User: A methionine on a strand, with a tyrosine and a proline close by, marks this site on a DUF4926 domain-containing protein from Cytophagales. What does a nanobody need in order to bind there?

The target, possibly one domain of the full protein: MDELKLYNVVALTRAISEHNLRRGDIGVLIDIGPNSHYMLEFADRNGVTYAMPIVSIEGLIKVYLHADMVE

The starting nanobody: EVQLVESGGGVVQPGGSLRLSCAASGFTFSSYFLYWYRQAAGIERELIASIDIKGVPSYVDSVKGRFTISRDNSENTMYLQMNSLRAEDTGLYYCAARNARNGGRRPPGGADYWGQGTLVTVSS

The predicted pose of the binder on its target:
């Protein structure tokens, strides 16, 4: 898979209840692990990380932004 | 000066158990997310487990159910309990730490600090 790279924005396809995360929550890919597993970072608007789960490719989807909506 | 020092590695038979420790100093331990990585000879290091500041763990599938990550903030130490060890678990095990501050705006790589590693050998 050549689409998922560090700092891609991703959304959860299903909840991760032990991390208090819901389907659709938005995070950032911060490390690439083995066998299509990824470490994600979920941070609040103050930049404080509140969850950093390891998620398989089936549990996430890449978020694409419109070219006129940067950031 | 920041230090992360792993210990507890050794030689064990398949099906055996080991407990790794990662002793930390030089930073506010309770404010950091912590990880274990491992590296077999000739292979890139691989992420295996993480634990957040509230003690909630996460694992890759290959170790889930066999390994348990934990932390003791009063001792500035993270642990990895490894059970049901297999030959493919052989490798150099590293701890790593990432500050909860400035999330989402950091350089790539996932960790601020790394240990030197402790060797685990699983052989019959």
């Amino acid at each position: 898979m050549d689409e998922l790279k560090l700092y891609n924005v991703v959304a959860l396809t299903r909840a991760i209840s032990e991390h208090n995360l819901r389907r659709g929550d938005i995070g950032v890919l911060i490390d690439i692990g083995p066998n299509s597993h990824y470490m994600l970072e979920f941070a609040d608007r103050n930049g404080v990380t509140y969850a950093m789960p390891i998620v398989s490719i089936e549990g996430l989807i890449k978020v694409y932004l419109h070219a006129d909506m940067v950031e | 000066e920041v230090q992360l020092v792993e210990s507890g590695g050794g030689v064990v038979q398949p099906g055996g158990s080991l407990r790794l420790s990662c002793a930390a100093s030089g930073f506010t331990f309770s404010s950091y997310f912590l990880y274990w990585y491992r590296q077999a000879a000739g292979i890139e290091r691989e992420l295996i487990a993480s634990i957040d500041i509230k003690g909630v763990p996460s694992y890759v599938d290959s170790v889930k159910g066999r390994f348990t990550i934990s932390r003791d903030n009063s001792e500035n130490t993270m642990y990895l309990q490894m059970n049901s060890l297999r030959a493919e678990d052989t490798g150099l095990y590293y701890c790593a730490a990432r500050n909860a501050r400035n999330g989402g705006r950091r350089p790539p790589g996932g960790a601020d600090y790394w240990g030197q590693g402790t060797l685990v050998t699983v052989s019959s």

Advisor: All structures and binding effects here come from computation, not measurement. Numbering runs sequentially along each chain, without an antibody scheme. Each step makes a mutation in the template, meaning the best nanobody so far.

User: How would binding shift if the nanobody took on F33V in CDR1?

Advisor: It would probably not shift. Neither the starting design nor the valine variant settles into a reliable position on the target, so the template stays.

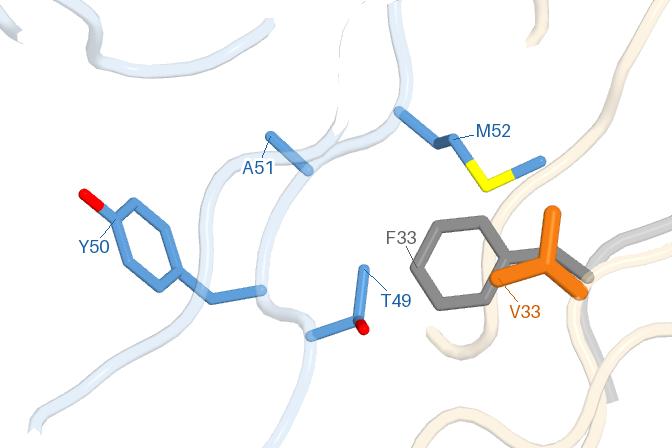
F33V, with the old side chain gray, the new one orange, and target residues T49, Y50, A51 and M52 blue. Dashes in these pictures mark polar contacts in a single prediction; the text goes by what most predictions agree on, which may be fewer bonds.

User: Does A100Y, in CDR3, gain or lose affinity?

Advisor: Neither; predicted affinity is about the same. The large aromatic ring leaves the nanobody's placement uncertain and is not kept.

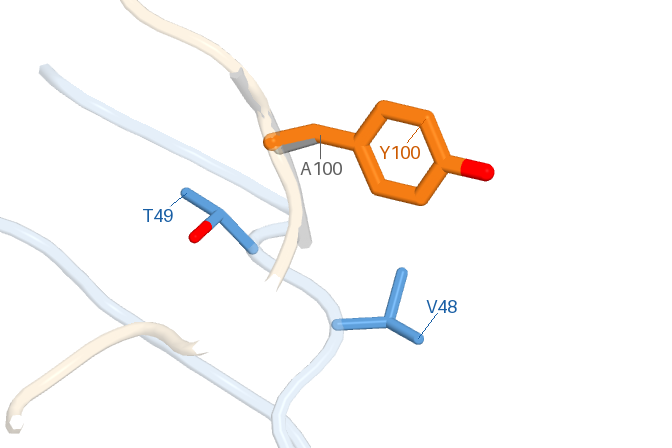
A100Y with target residues V48 and T49.

User: True or false: A100P would boost affinity.

Advisor: False; computed affinity stays level. Proline restricts a loop's backbone, but no dependable binding geometry emerges.

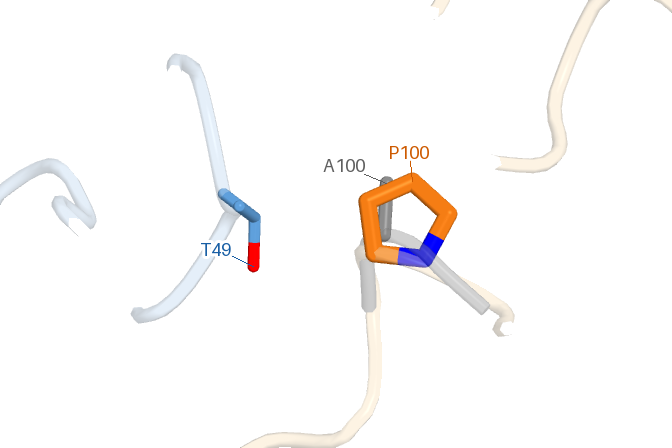
A100P with target residue T49.

User: Is complex formation favoured or disfavoured by R101Y, next along CDR3?

Advisor: Neither, in the prediction. Trading a positive charge for a ring still yields no trustworthy contacts, and the starting design remains the template.

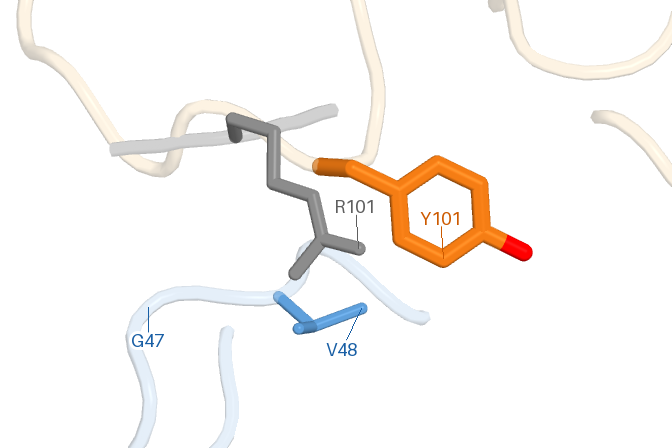
R101Y with target residues G47 and V48.

User: How would binding shift with A100K?

Advisor: It is predicted to strengthen. The nanobody now takes a defined position, with K100 resting against target V48 and its backbone hydrogen bonding to target T49, including a main-chain pairing. Lysine's long hydrocarbon stem plausibly suits the valine in a way that short or rigid side chains do not. A100K enters the template.

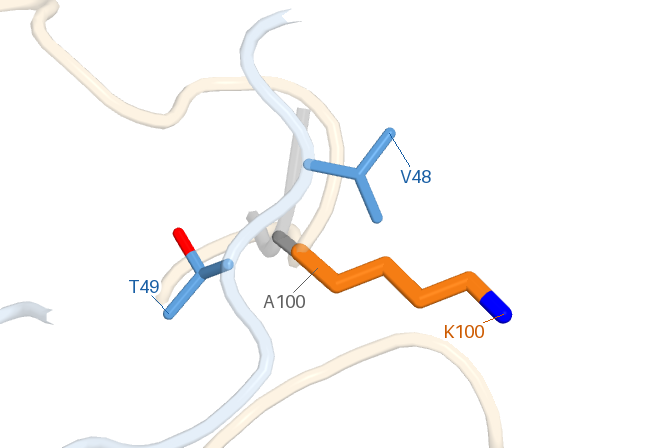
A100K with target residues V48 and T49.

User: Does D52N, in CDR2, gain or lose affinity against that template?

Advisor: It loses predicted affinity. The aspartate only grazes target H19, yet with asparagine the whole placement becomes uncertain again. So faint a contact does not explain the loss. D52 stays.

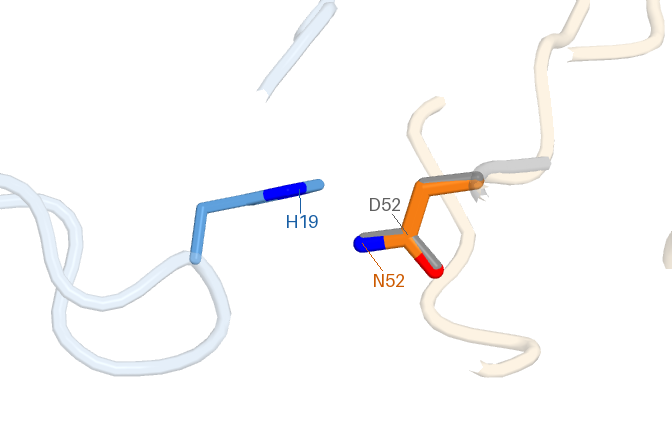
D52N with target residue H19.

User: True or false: D52S would boost affinity.

Advisor: True, modelled affinity goes up. Serine gives up the brush with target H19 and makes no lasting contact of its own. Since neutral asparagine does worse than aspartate, smaller size is a likelier reason than loss of charge alone. D52S is carried forward.

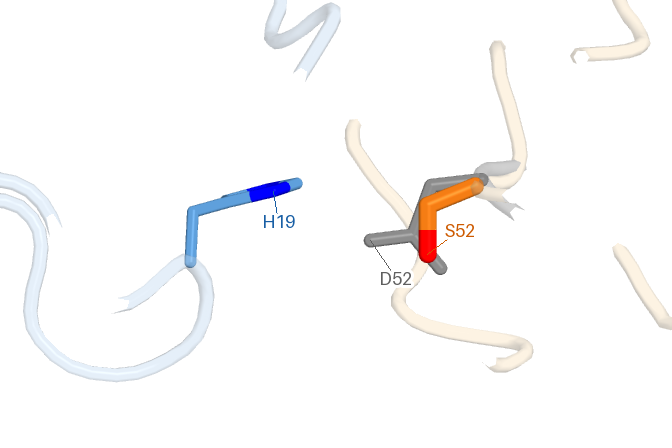
D52S with target residue H19.

User: Is complex formation favoured or disfavoured by P107F in CDR3?

Advisor: Neither; it is predicted to be about the same. Proline and phenylalanine both hydrogen bond to target Y7 through their backbone, which may be why the swap matters little. The template keeps P107.

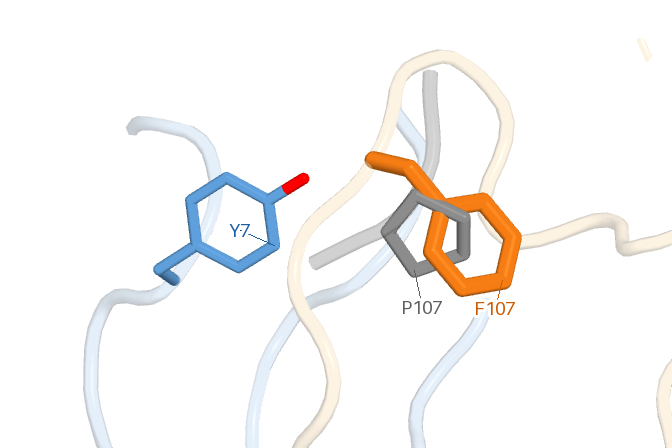
P107F with target residue Y7.

User: How would binding respond to S58T in CDR2?

Advisor: It is expected to weaken sharply. Serine lies against target P53 and I54 and hydrogen bonds to the I54 backbone. Threonine keeps all this and also reaches target H19. Elsewhere, nanobody R101 gains a salt bridge to target E41, but K100 loses its hydrogen bonds to target T49 and R106 leaves target Y7. The added methyl may shift the nanobody enough to disturb CDR3. The mutation is dropped.

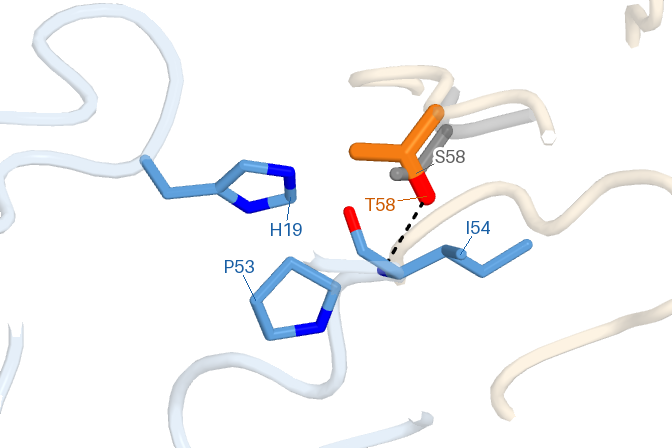
S58T with target residues H19, P53 and I54.

User: Explain whether S58W gains or loses affinity.

Advisor: It loses a great deal of predicted affinity. Tryptophan touches target H37 and I54 but gives up the P53 contact and the bond to the I54 backbone. Nanobody Y35 also parts from target M52, and nanobody Y37 from target D31. Together with threonine, this suggests little room for anything beyond serine, which stays.

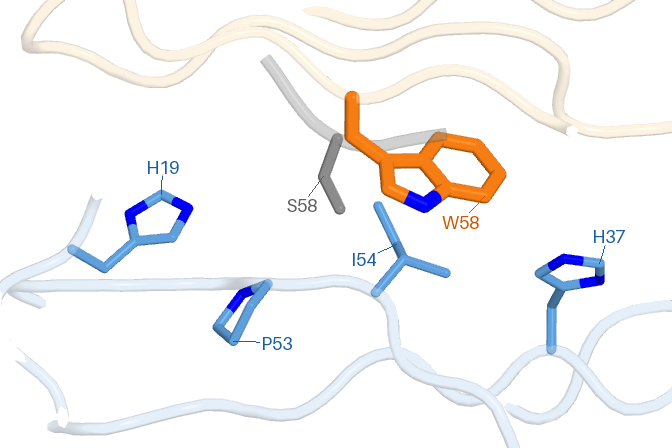
S58W with target residues H19, H37, P53 and I54.

User: True or false: S50V, also in CDR2, would raise affinity.

Advisor: False; it stays about level in the prediction. Serine hydrogen bonds to the backbone of target M52 and touches I54. Valine cannot make that bond but nestles against target M39, M52 and I54, so added nonpolar contact may offset the loss. The template keeps S50.

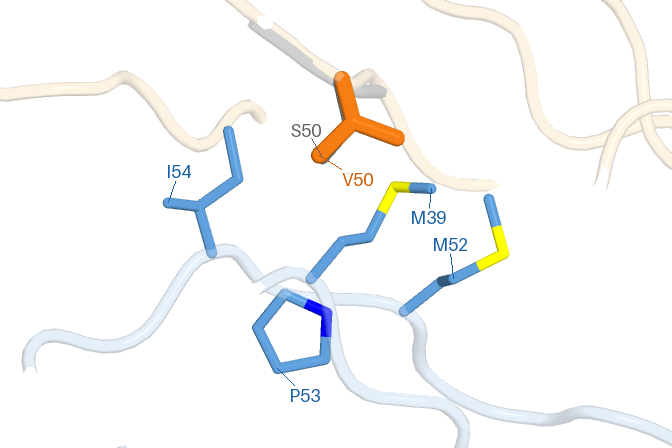
S50V with target residues M39, M52, P53 and I54.

User: Is complex formation favoured or disfavoured by K100S?

Advisor: Disfavoured, as modelled. The backbone bonds to target T49 survive, but serine no longer reaches target V48. Further along CDR3, R106 leaves target Y7, while N102 pairs its backbone with target G47 and P108 meets target L6 and Y7. Those gains apparently do not compensate, and lysine stays.

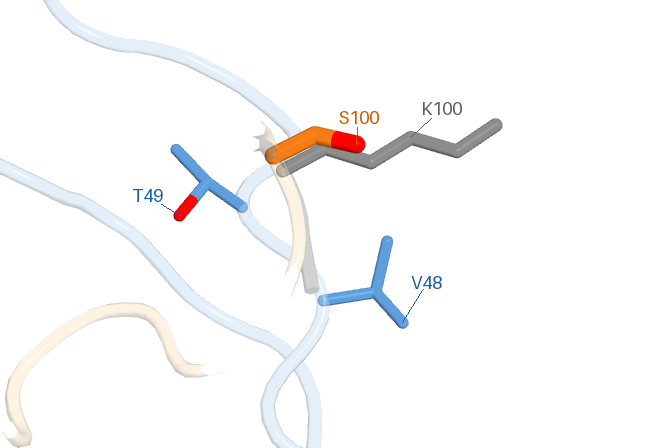
K100S with target residues V48 and T49.

User: How would binding shift on going back to alanine, with K100A?

Advisor: It is predicted to weaken. Alanine also holds the bonds to target T49 and misses V48, while nanobody R106 and P107 lose their contacts with target Y7. The complex stays defined without lysine in this template, but backbone pairing seems to be only part of what the position offers. K100 is retained.

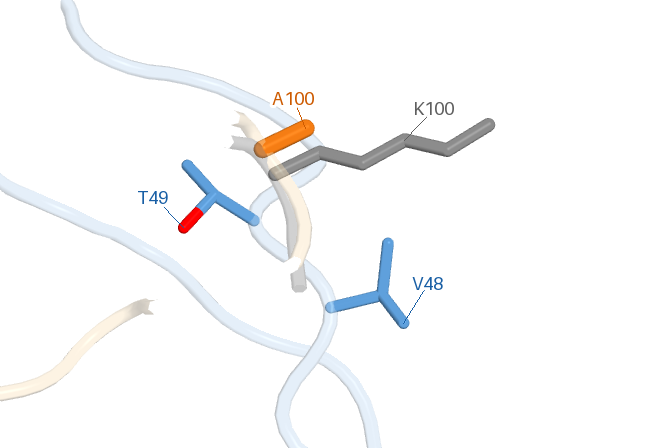
K100A with target residues V48 and T49.

User: Does Y35M, in CDR1, gain or lose affinity?

Advisor: It gains computed affinity. Both side chains sit against target M39 and M52, so the contacts alone do not explain the gain. A flexible, nonpolar methionine may fit those target methionines better than a rigid ring bearing a hydroxyl. Y35M joins the template.

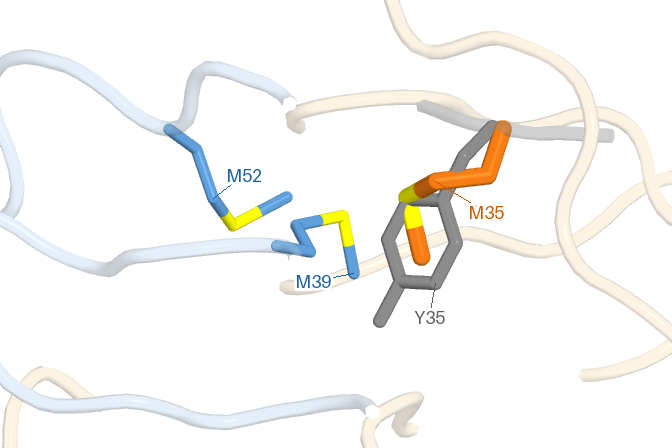
Y35M with target residues M39 and M52.

User: True or false: K100P would boost this template's affinity.

Advisor: False; predicted affinity goes down. Proline keeps the hydrogen bonds to target T49 and leans on that residue instead of V48, while nanobody R106 adds a backbone bond to target Y7. Losing the valine contact again looks like the cost, and the template is unchanged.

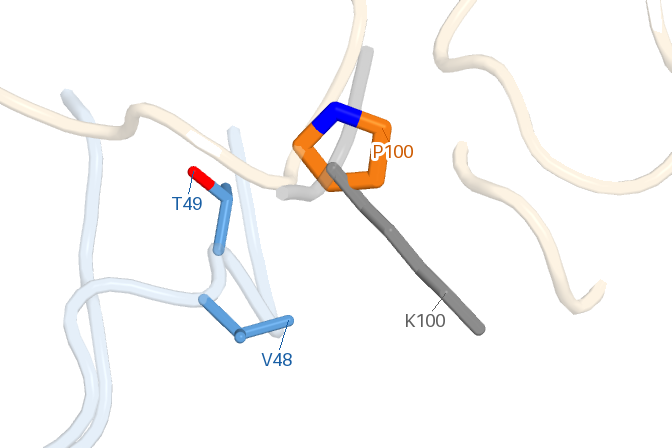
K100P with target residues V48 and T49.

User: Is complex formation favoured or disfavoured by R106K in CDR3?

Advisor: Neither, by the prediction. Arginine and lysine both lie against target Y7, and either long, positive side chain seems to serve beside the ring. R106 stays.

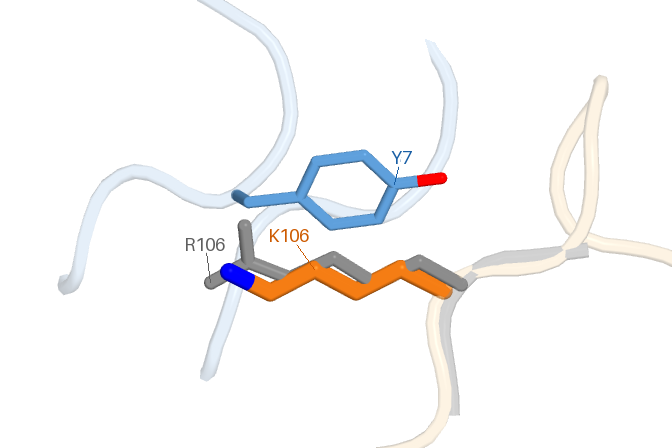
R106K with target residue Y7.

User: How would binding shift with K100A now that the template carries M35?

Advisor: It is again expected to weaken. Alanine keeps the main-chain pairing with target T49 but loses the additional hydrogen bonding to it, along with the contact on target V48. The mutation in CDR1 apparently does not make lysine dispensable, so this step is not kept.

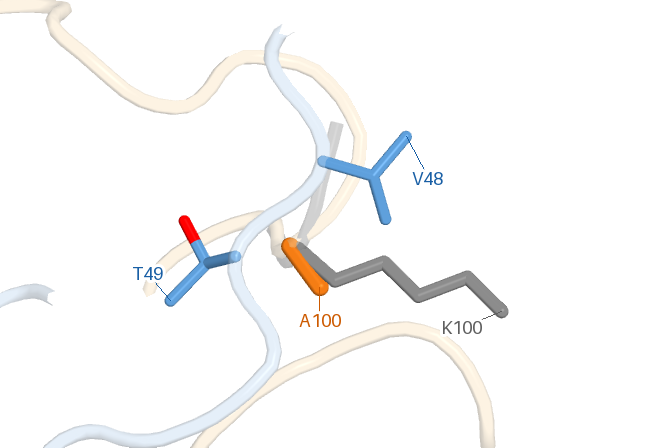
K100A with target residues V48 and T49.

User: Which design comes out best overall?

Advisor: The one carrying Y35M, D52S and A100K. It is predicted to bind far better than the start, though confidence in its interface is only moderate.

Its sequence: EVQLVESGGGVVQPGGSLRLSCAASGFTFSSYFLMWYRQAAGIERELIASISIKGVPSYVDSVKGRFTISRDNSENTMYLQMNSLRAEDTGLYYCAARNKRNGGRRPPGGADYWGQGTLVTVSS

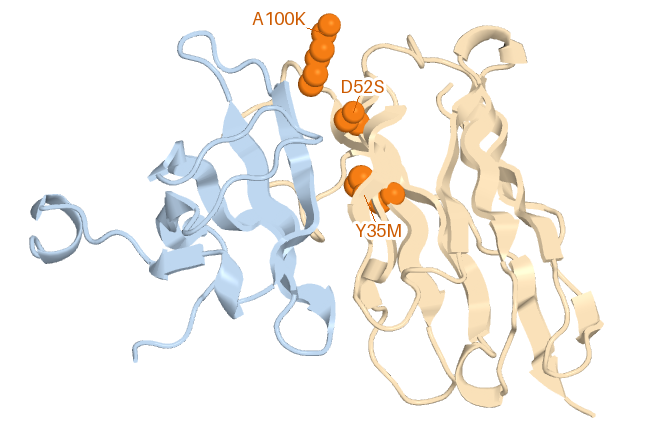
The whole final complex, with the target pale blue, the nanobody pale orange and the side chains that differ from the start as orange spheres.

User: So what does this target want from a binder?

Advisor: The predictions favour nonpolar cover over the strands around target M52. Nanobody F33 spans target T49 through M52, M35 meets target M39 and M52, and framework L47 meets target M39 and I54. Methionine does better than tyrosine at nanobody position 35, while position 50 accepts serine or valine.

In CDR3, they favour a backbone paired with the target's, K100 with target T49 and G103 with target G47, plus a long side chain at 100 that reaches target V48. Lysine is the best of those tried. Nanobody R98 forms a salt bridge with target E41, and either arginine or lysine at 106 covers target Y7. In CDR2, serine is preferred both at 58, where it bonds to the backbone of target I54, and at 52, where it stays clear of the target.

The framework contributes too, with Y37 hydrogen bonding to target D31 and D61 to target H37, although no step mutates these, or nanobody L47, R98 or G103. The predictions argue against threonine or tryptophan at nanobody position 58 above all, and also against asparagine at 52 and against trading K100 for alanine, serine or proline.